Engineer: The target is a DUF2584 domain-containing protein. Its site consists of several strands and the loops beside them, and the design is a 79-residue minibinder.

Target sequence: MGMPVEFNTMIVTKGKETRIEENVFELMKDGYRIYPLNIPLEVRKTKDGEKTGTAHVEKLELTDNVTKVTYRLVSLHSTN

Starting binder: SNDDELYELLFGFKADKSEKFYKKLFKVIKKKLKNEGAVDDKEKIVVKSEKQQKLLIRVIVDFFKKNDKDAKKYFRLAQ

The two are predicted to dock like this:
Amino acid sequence: MGMPVEFNTMIVTKGKETRIEENVFELMKDGYRIYPLNIPLEVRKTKDGEKTGTAHVEKLELTDNVTKVTYRLVSLHSTN
Amino acid sequence: SNDDELYELLFGFKADKSEKFYKKLFKVIKKKLKNEGAVDDKEKIVVKSEKQQKLLIRVIVDFFKKNDKDAKKYFRLAQ
Repeated sequence: MGMPVEFNTMIVTKGKETRIEENVFELMKDGYRIYPLNIPLEVRKTKDGEKTGTAHVEKLELTDNVTKVTYRLVSLHSTN
Repeated sequence: SNDDELYELLFGFKADKSEKFYKKLFKVIKKKLKNEGAVDDKEKIVVKSEKQQKLLIRVIVDFFKKNDKDAKKYFRLAQ
């Protein structure tokens, strides 16, 4: 059974993000996941880990039971 | 912005429904979102504006309310 629809308010990367511009990243997530666009969301490497930054989701692409999230990192918190 | 309603809808919602249920849902999503330019020529749902996202969320919420009597529990963790 595929992943159901999820509404998420936190971007959990697990190190799988790909940089496409200086501060813009793409991240593939299994299932259909809805992030609110253009508001500040926490970025974390793992769900239970510490906040690594703040980002705005700029685009969601949903097809074939996957979601591609395009987000812009607007601040770093505890790393870098 | 109109974030209060979005936050209520985004509280950890996850529903485990049949593949047939989700196929129906996504057929409705494509139909409704096509008029707002949120479906590309490969039938991929592409959301890049607040207007498109609000419509997507409304379509999902309305579909669950119509087709699943427990939908309120799925979308709201608090009043």

How do they meet?

Analyst: The binder's second strand pairs with the backbone of target Leu60 and Leu62, while binder Leu10, Phe13 and Ile60 gather around target Phe7. All structures and binding effects here are computed, so experiments might show something different. Each variant is compared with the working design, the best one so far.

Engineer: What happens on changing binder leucine 10 to lysine, in the first helix?

Analyst: That is predicted to weaken binding, so leucine stays. Leu10 rests against target Phe7, whereas the lysine variant cannot be placed reliably. A charged group is probably a poor substitute for hydrocarbon beside that ring.

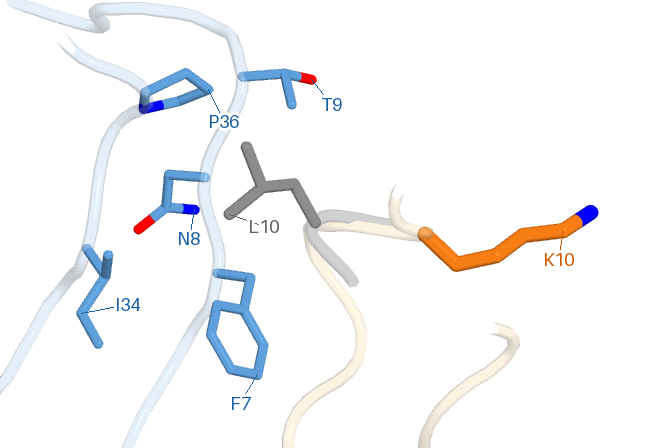
Leucine 10 to lysine near target Phe7, Ile34 and Pro36, with the old side chain gray, the new one orange and target residues blue. Here and below, any dashes link polar atoms that lie close in one sampled model; some don't hold up in repeat predictions, and the text doesn't count them.

Engineer: And isoleucine 45 to tryptophan, in the second strand?

Analyst: Binding is predicted to weaken, and the swap is dropped. Ile45 touches target Leu62 and shares a backbone hydrogen bond with it. The variant has no dependable bound structure, but the large indole may not fit where the strands pair.

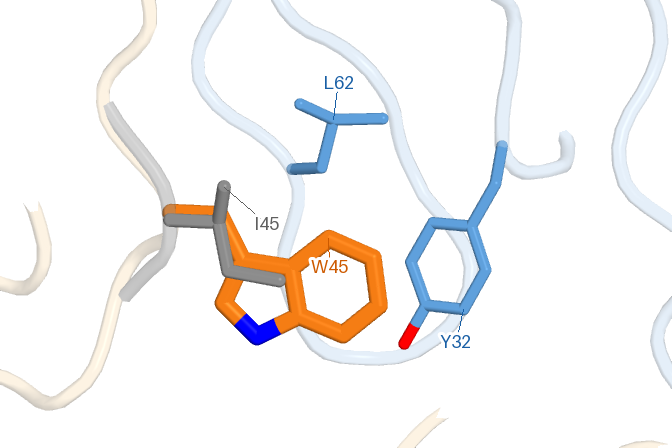
Isoleucine 45 to tryptophan, with target Tyr32 and Leu62.

Engineer: What about aspartate 16 to lysine, in the first strand?

Analyst: This is predicted to strengthen binding and joins the working design. Asp16 only grazes target Pro4, while Lys16 lies against target Gly2. Binder Ala15 and Lys17 gain backbone hydrogen bonds to target Val5 and Met3, respectively. That pairing seems to outweigh a cost at binder Lys14, which loses its contact with target Pro4 and its salt bridge to Glu6, and sits near the like-charged target Lys47.

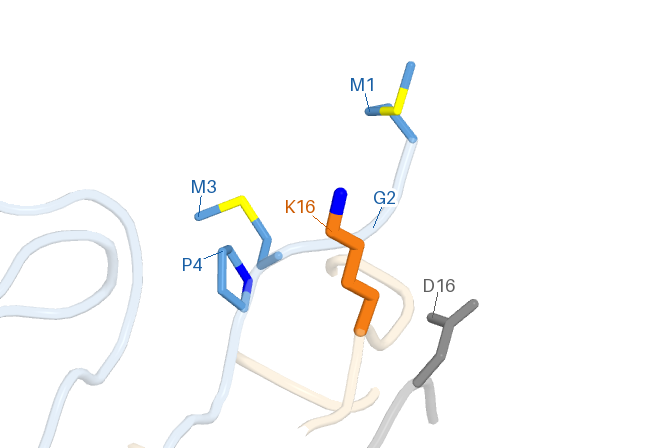
Aspartate 16 to lysine, with target Met1 through Pro4.

Engineer: How does leucine 10 to histidine fare?

Analyst: It is predicted to weaken binding sharply, so Leu10 remains. No trustworthy arrangement emerges to compare with leucine's packing on target Phe7. Histidine's ring is polar, which again suggests that this spot prefers a greasy side chain.

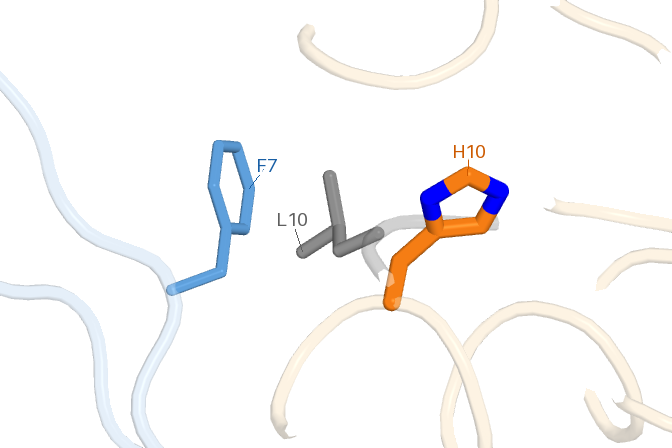
Leucine 10 to histidine, beside target Phe7.

Engineer: And valine 46 to arginine, in the second strand?

Analyst: Much weaker binding is predicted, and valine is kept. Val46 lies across target Lys59 and Glu61, while the variant's placement is uncertain. Arginine could in principle pair with the glutamate, but repulsion from the lysine, or losing valine's preference for strands, may matter more.

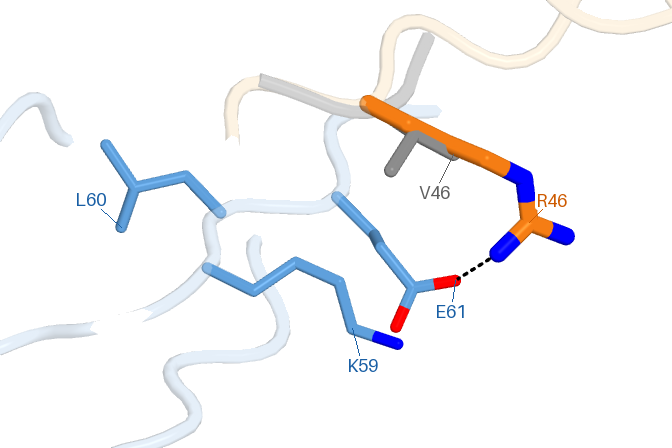
Valine 46 to arginine, with target Lys59, Leu60 and Glu61.

Engineer: Suppose tyrosine 7 to tryptophan, lysine 48 to tryptophan and glutamine 53 to isoleucine come together.

Analyst: Predicted binding is about unchanged, so none is adopted. In the first helix, Tyr7 has no stable contact, whereas Trp7 reaches target Phe7, Thr9, Ile34, Tyr35 and Pro36. Loop residue 48 touches target Lys59 either way. In the third helix, Ile53 still meets target Leu37 but lacks glutamine's contact with Pro36 and its hydrogen bonds to the Tyr35 and Leu37 backbone. Gains and losses may cancel.

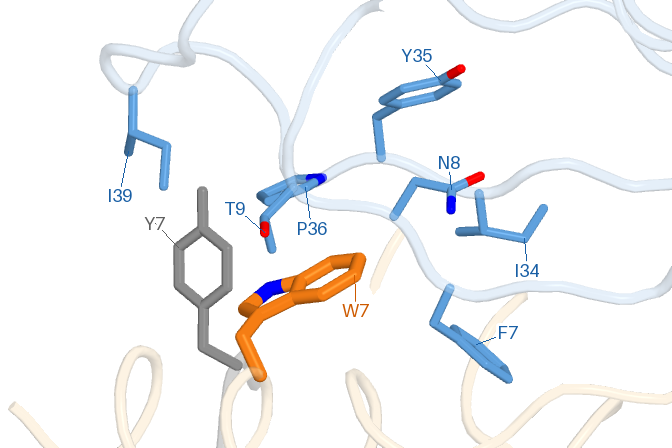
Tyrosine 7 to tryptophan, with target Phe7, Thr9, Ile34, Tyr35 and Pro36.

Engineer: What of tyrosine 7 to asparagine, phenylalanine 13 to tyrosine and lysine 16 to leucine?

Analyst: Together they are predicted to weaken binding greatly and are discarded. Beforehand, loop residue Phe13 holds target Phe7 through packing and a backbone hydrogen bond, Lys16 meets target Gly2, and Tyr7 has no lasting partner. The variant gives no reliable complex, and no single swap can be blamed.

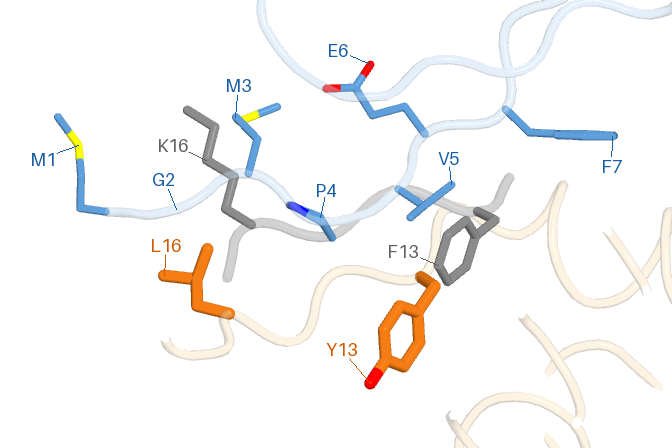
Phenylalanine 13 to tyrosine and lysine 16 to leucine, along target Met1 through Phe7.

Engineer: And phenylalanine 64 to tryptophan, in the third helix?

Analyst: Binding is predicted to weaken substantially, so Phe64 stays. It sits against target Val5, possibly in a space too tight for a larger ring, though the variant's bound geometry is unresolved.

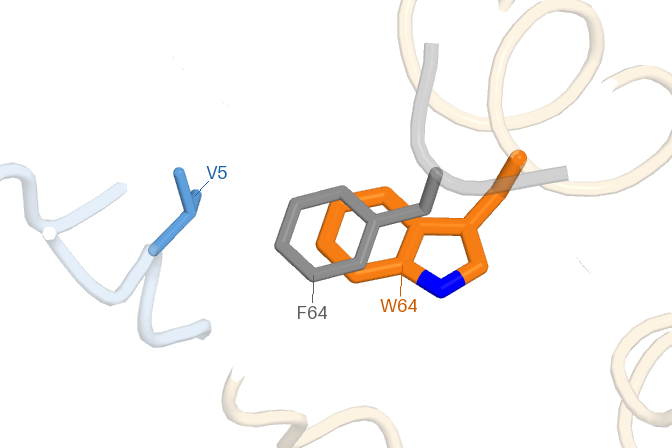
Phenylalanine 64 to tryptophan, beside target Val5.

Engineer: How about phenylalanine 11 to lysine, lysine 44 to arginine and isoleucine 57 to leucine?

Analyst: The set is predicted to strengthen binding, and all three are carried forward. Loop residue 11, previously without a steady contact, now brushes target Phe7. Arg44, also in a loop, keeps lysine's salt bridge to target Glu61, its contact with Thr63 and its proximity to the like-charged Lys68. In the third helix, Leu57 retains target Phe7 and adds Ile34. Binder Tyr7 gains target Phe7 as binder Ile60 loses it, and binder Phe13 gains target Glu6. Better nonpolar packing may explain the result, but the credit belongs to the set.

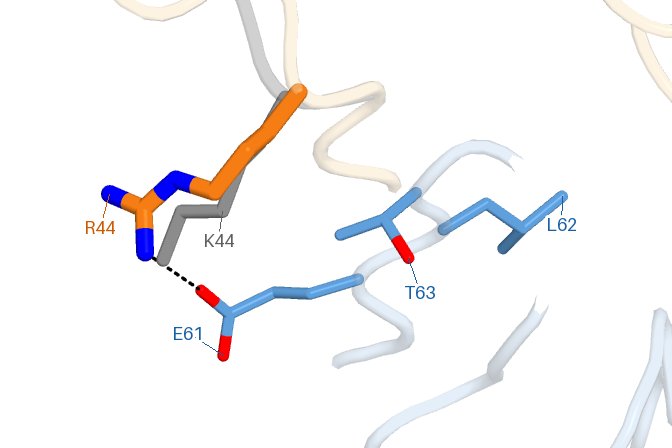
Lysine 44 to arginine, with target Glu61, Leu62 and Thr63.

Engineer: What about leucine 10 to aspartate, lysine 17 to alanine and phenylalanine 64 to valine?

Analyst: This variant is predicted to weaken binding severely and is set aside. The original residues touch target Phe7, the Met3 backbone and Val5, respectively, and their replacements cannot be located with confidence. Charge at position 10 fits the earlier pattern, though the other swaps may contribute.

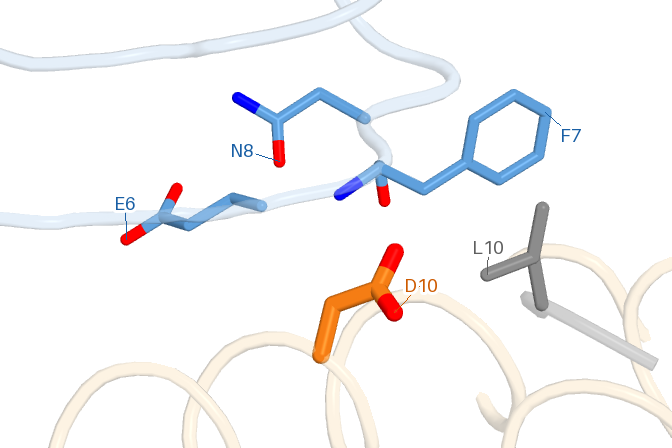
Leucine 10 to aspartate near target Glu6, Phe7 and Asn8, with the variant overlaid on the earlier design's pose.

Engineer: And arginine 44 to histidine?

Analyst: Predicted binding holds about level, and Arg44 remains. His44 keeps the contact with target Thr63 but loses both the salt bridge to Glu61 and the like-charge encounter with Lys68. Giving up an attraction and a repulsion together may cost little.

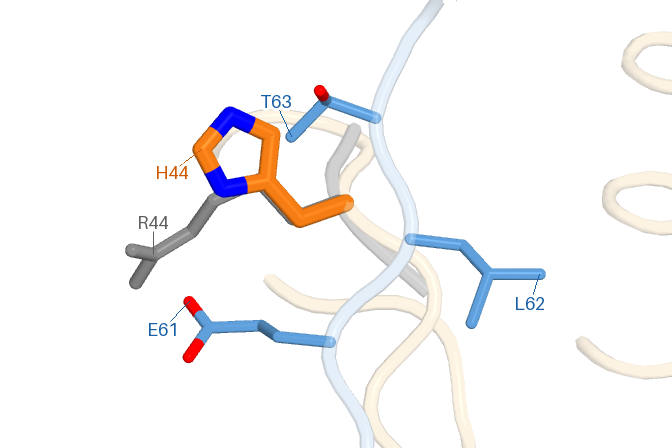
Arginine 44 to histidine, with target Glu61, Leu62 and Thr63.

Engineer: What follows from alanine 15 to leucine, phenylalanine 26 to leucine and isoleucine 29 to glutamate?

Analyst: They are predicted to weaken binding markedly, so the working design stands. There, Ala15 pairs with the backbone of target Val5. In the second helix, Phe26 and Ile29 both lean on target Tyr32, and Phe26 also reaches Thr63 and Asp64. The variant lacks a credible placement, so crowding at the strand and poorer cover for the tyrosine are only possibilities.

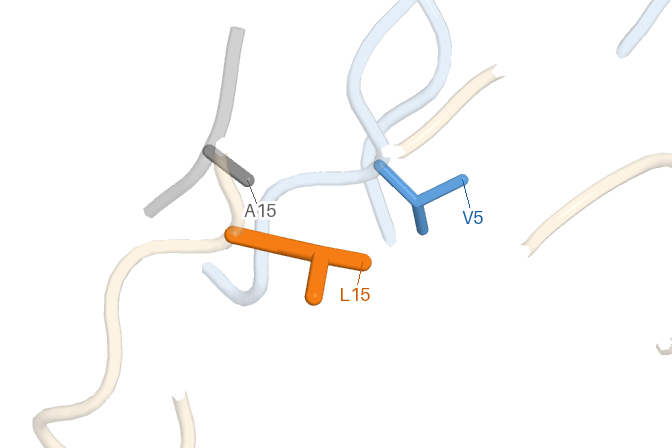
Alanine 15 to leucine, beside target Val5.

Engineer: And leucine 10 to isoleucine?

Analyst: Essentially no change in binding is predicted, and leucine is retained. Ile10 still meets target Phe7, although binder Phe13 stops packing against that ring. Set beside the polar replacements, this suggests that hydrophobic character matters more here than exact branching.

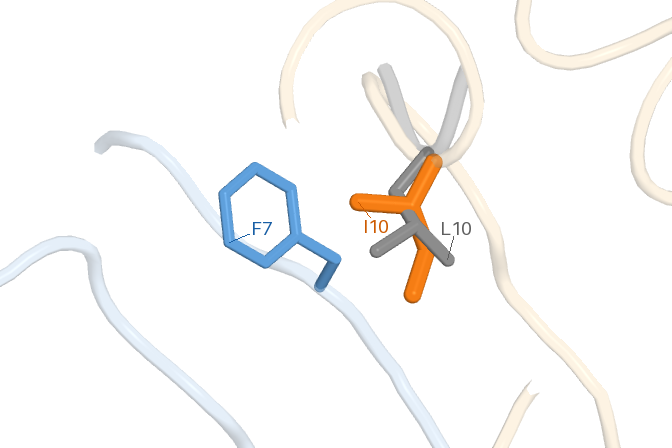
Leucine 10 to isoleucine, beside target Phe7.

Engineer: What about tyrosine 22 to isoleucine, in the second helix?

Analyst: The swap is predicted to strengthen binding and enters the working design. Tyr22 touches target Met3, Val5, Gly31, Tyr32, Asp64 and Asn65, and hydrogen-bonds to the Tyr32 backbone. Ile22 keeps only the packing with Met3 and Tyr32. Binder Leu25 and Ile29 lose target Tyr32, but binder Phe26 gains target Leu62, and binder Arg44 is no longer near target Lys68. The smaller residue may let the helix settle better, though the contacts alone don't explain the gain.

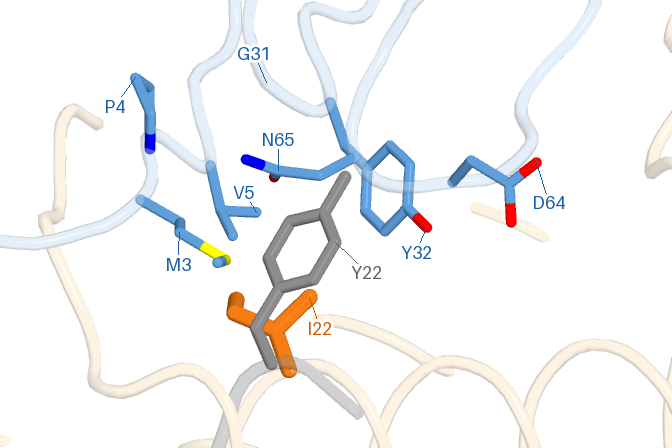
Tyrosine 22 to isoleucine, with target Met3, Val5, Tyr32, Asp64 and Asn65.

Engineer: How does phenylalanine 13 to valine do?

Analyst: It is predicted to weaken binding, so Phe13 stays. Valine preserves the backbone hydrogen bond and packing with target Phe7 but no longer reaches Val5 or Glu6. Binder Leu25, Phe26 and Leu57 also lose target Val5, Thr63 and Ile34, respectively. Binder Tyr7 gains hydrogen bonds to the backbone of target Asn8 and Ile34, and binder Lys11 meets target Thr9, apparently without making up for the missing ring.

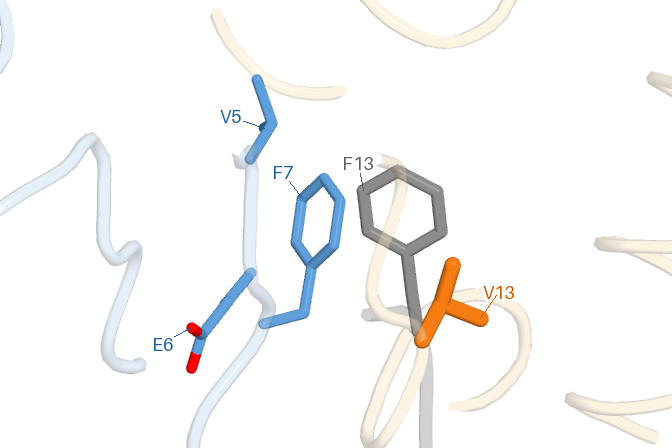
Phenylalanine 13 to valine, with target Val5, Glu6 and Phe7.

Engineer: And lysine 14 to tyrosine, arginine 44 to lysine and aspartate 68 to isoleucine?

Analyst: Far weaker binding is predicted, and none is kept. In the first strand, Lys14 touches target Glu6, while Tyr14 spreads over Pro4, Val5 and Glu6. Lys44 maintains the salt bridge to target Glu61, and binder loop residue 68 has no persistent contact in either form. Binder Phe13, however, loses target Val5, Glu6 and its backbone hydrogen bond to Phe7. The tyrosine may displace its neighbour, but no variant isolates that swap.

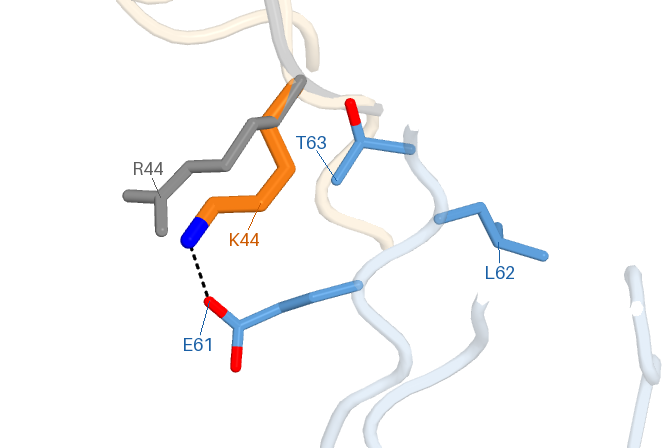
Arginine 44 to lysine, with target Glu61, Leu62 and Thr63.

Engineer: What of glutamate 19 to lysine, in the second helix?

Analyst: Binding is predicted to stay much the same, so Glu19 remains. Both residues touch target Met3, suggesting that the sign of the charge matters little. Elsewhere, binder Leu25 trades target Val5 for Tyr32, binder Leu56 gains target Leu62, and binder Arg44 approaches target Lys68.

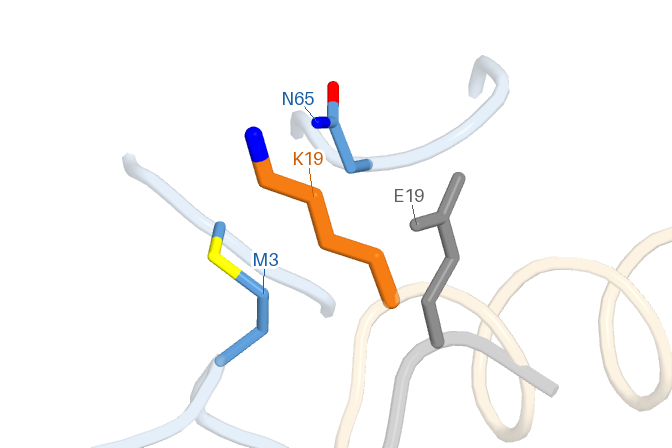
Glutamate 19 to lysine, with target Met3 and Asn65.

Engineer: And lysine 48 to methionine?

Analyst: The predicted effect on binding is neutral, and lysine stays. Either side chain lies against target Lys59, as tryptophan does, so this contact seems fairly indifferent to charge.

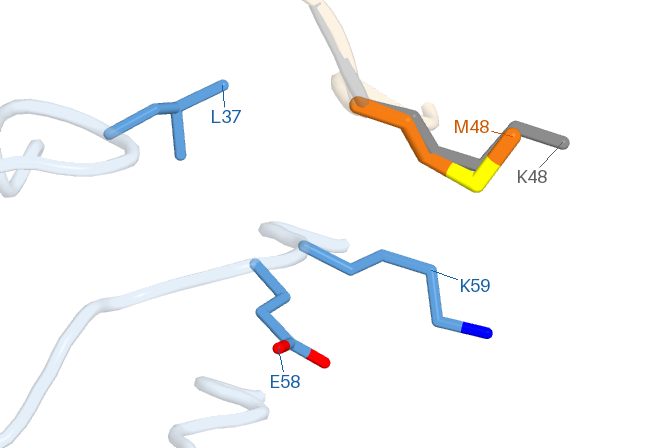
Lysine 48 to methionine, with target Leu37, Glu58 and Lys59.

Engineer: What about isoleucine 45 to leucine?

Analyst: That leaves predicted binding about where it is, and Ile45 is kept. Leucine preserves both the backbone hydrogen bond and the packing with target Leu62, although binder Leu25 and Phe64 lose target Val5, and binder Phe26 loses target Thr63. A similarly sized aliphatic residue appears to fit where tryptophan does not.

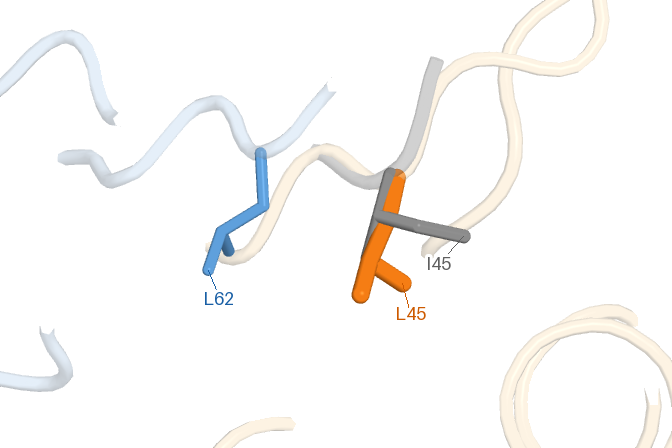
Isoleucine 45 to leucine, beside target Leu62.

Engineer: Which design comes out best overall?

Analyst: The one combining aspartate 16 to lysine, phenylalanine 11 to lysine, lysine 44 to arginine, isoleucine 57 to leucine and tyrosine 22 to isoleucine. It is predicted to bind far more strongly than the start, and its interface is modelled with confidence.

Its sequence: SNDDELYELLKGFKAKKSEKFIKKLFKVIKKKLKNEGAVDDKERIVVKSEKQQKLLLRVIVDFFKKNDKDAKKYFRLAQ

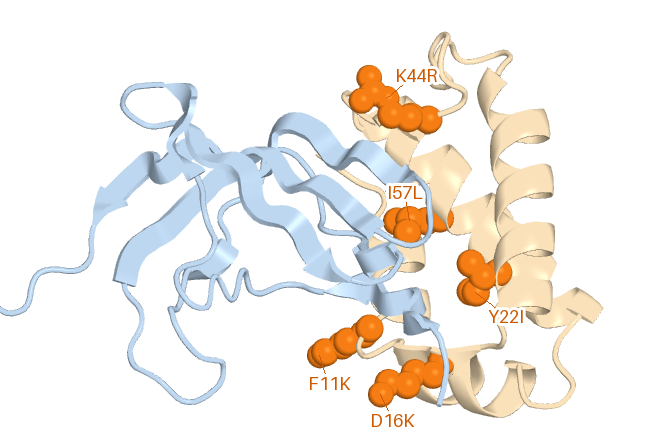
The whole final complex, with the target pale blue, the binder pale orange and side chains that differ from the start as orange spheres.

Engineer: So what does this target want from a binder?

Analyst: The predictions favor backbone pairing along two target strands. Binder residues 13, 15 and 17 pair with target Phe7, Val5 and Met3, and binder residues 45 and 47 with target Leu62 and Leu60. Lysine is preferred to aspartate at binder position 16, apparently because it supports the first pairing.

They also favor well-fitted nonpolar side chains. On the binder, that means leucine or isoleucine at 10 and 45, phenylalanine at 13 and 64, valine at 46, and isoleucine over tyrosine at 22. Binder Phe26 covers target Tyr32 and Leu62, and binder Leu57 covers target Phe7 and Ile34, though neither position is varied alone. Binder positions 19, 44 and 48 look more tolerant.

The changes to avoid, by these predictions, are polar or charged residues at 10, tryptophan at 45 or 64, arginine at 46, and swaps that shrink Phe13 or pull it away from the target strand.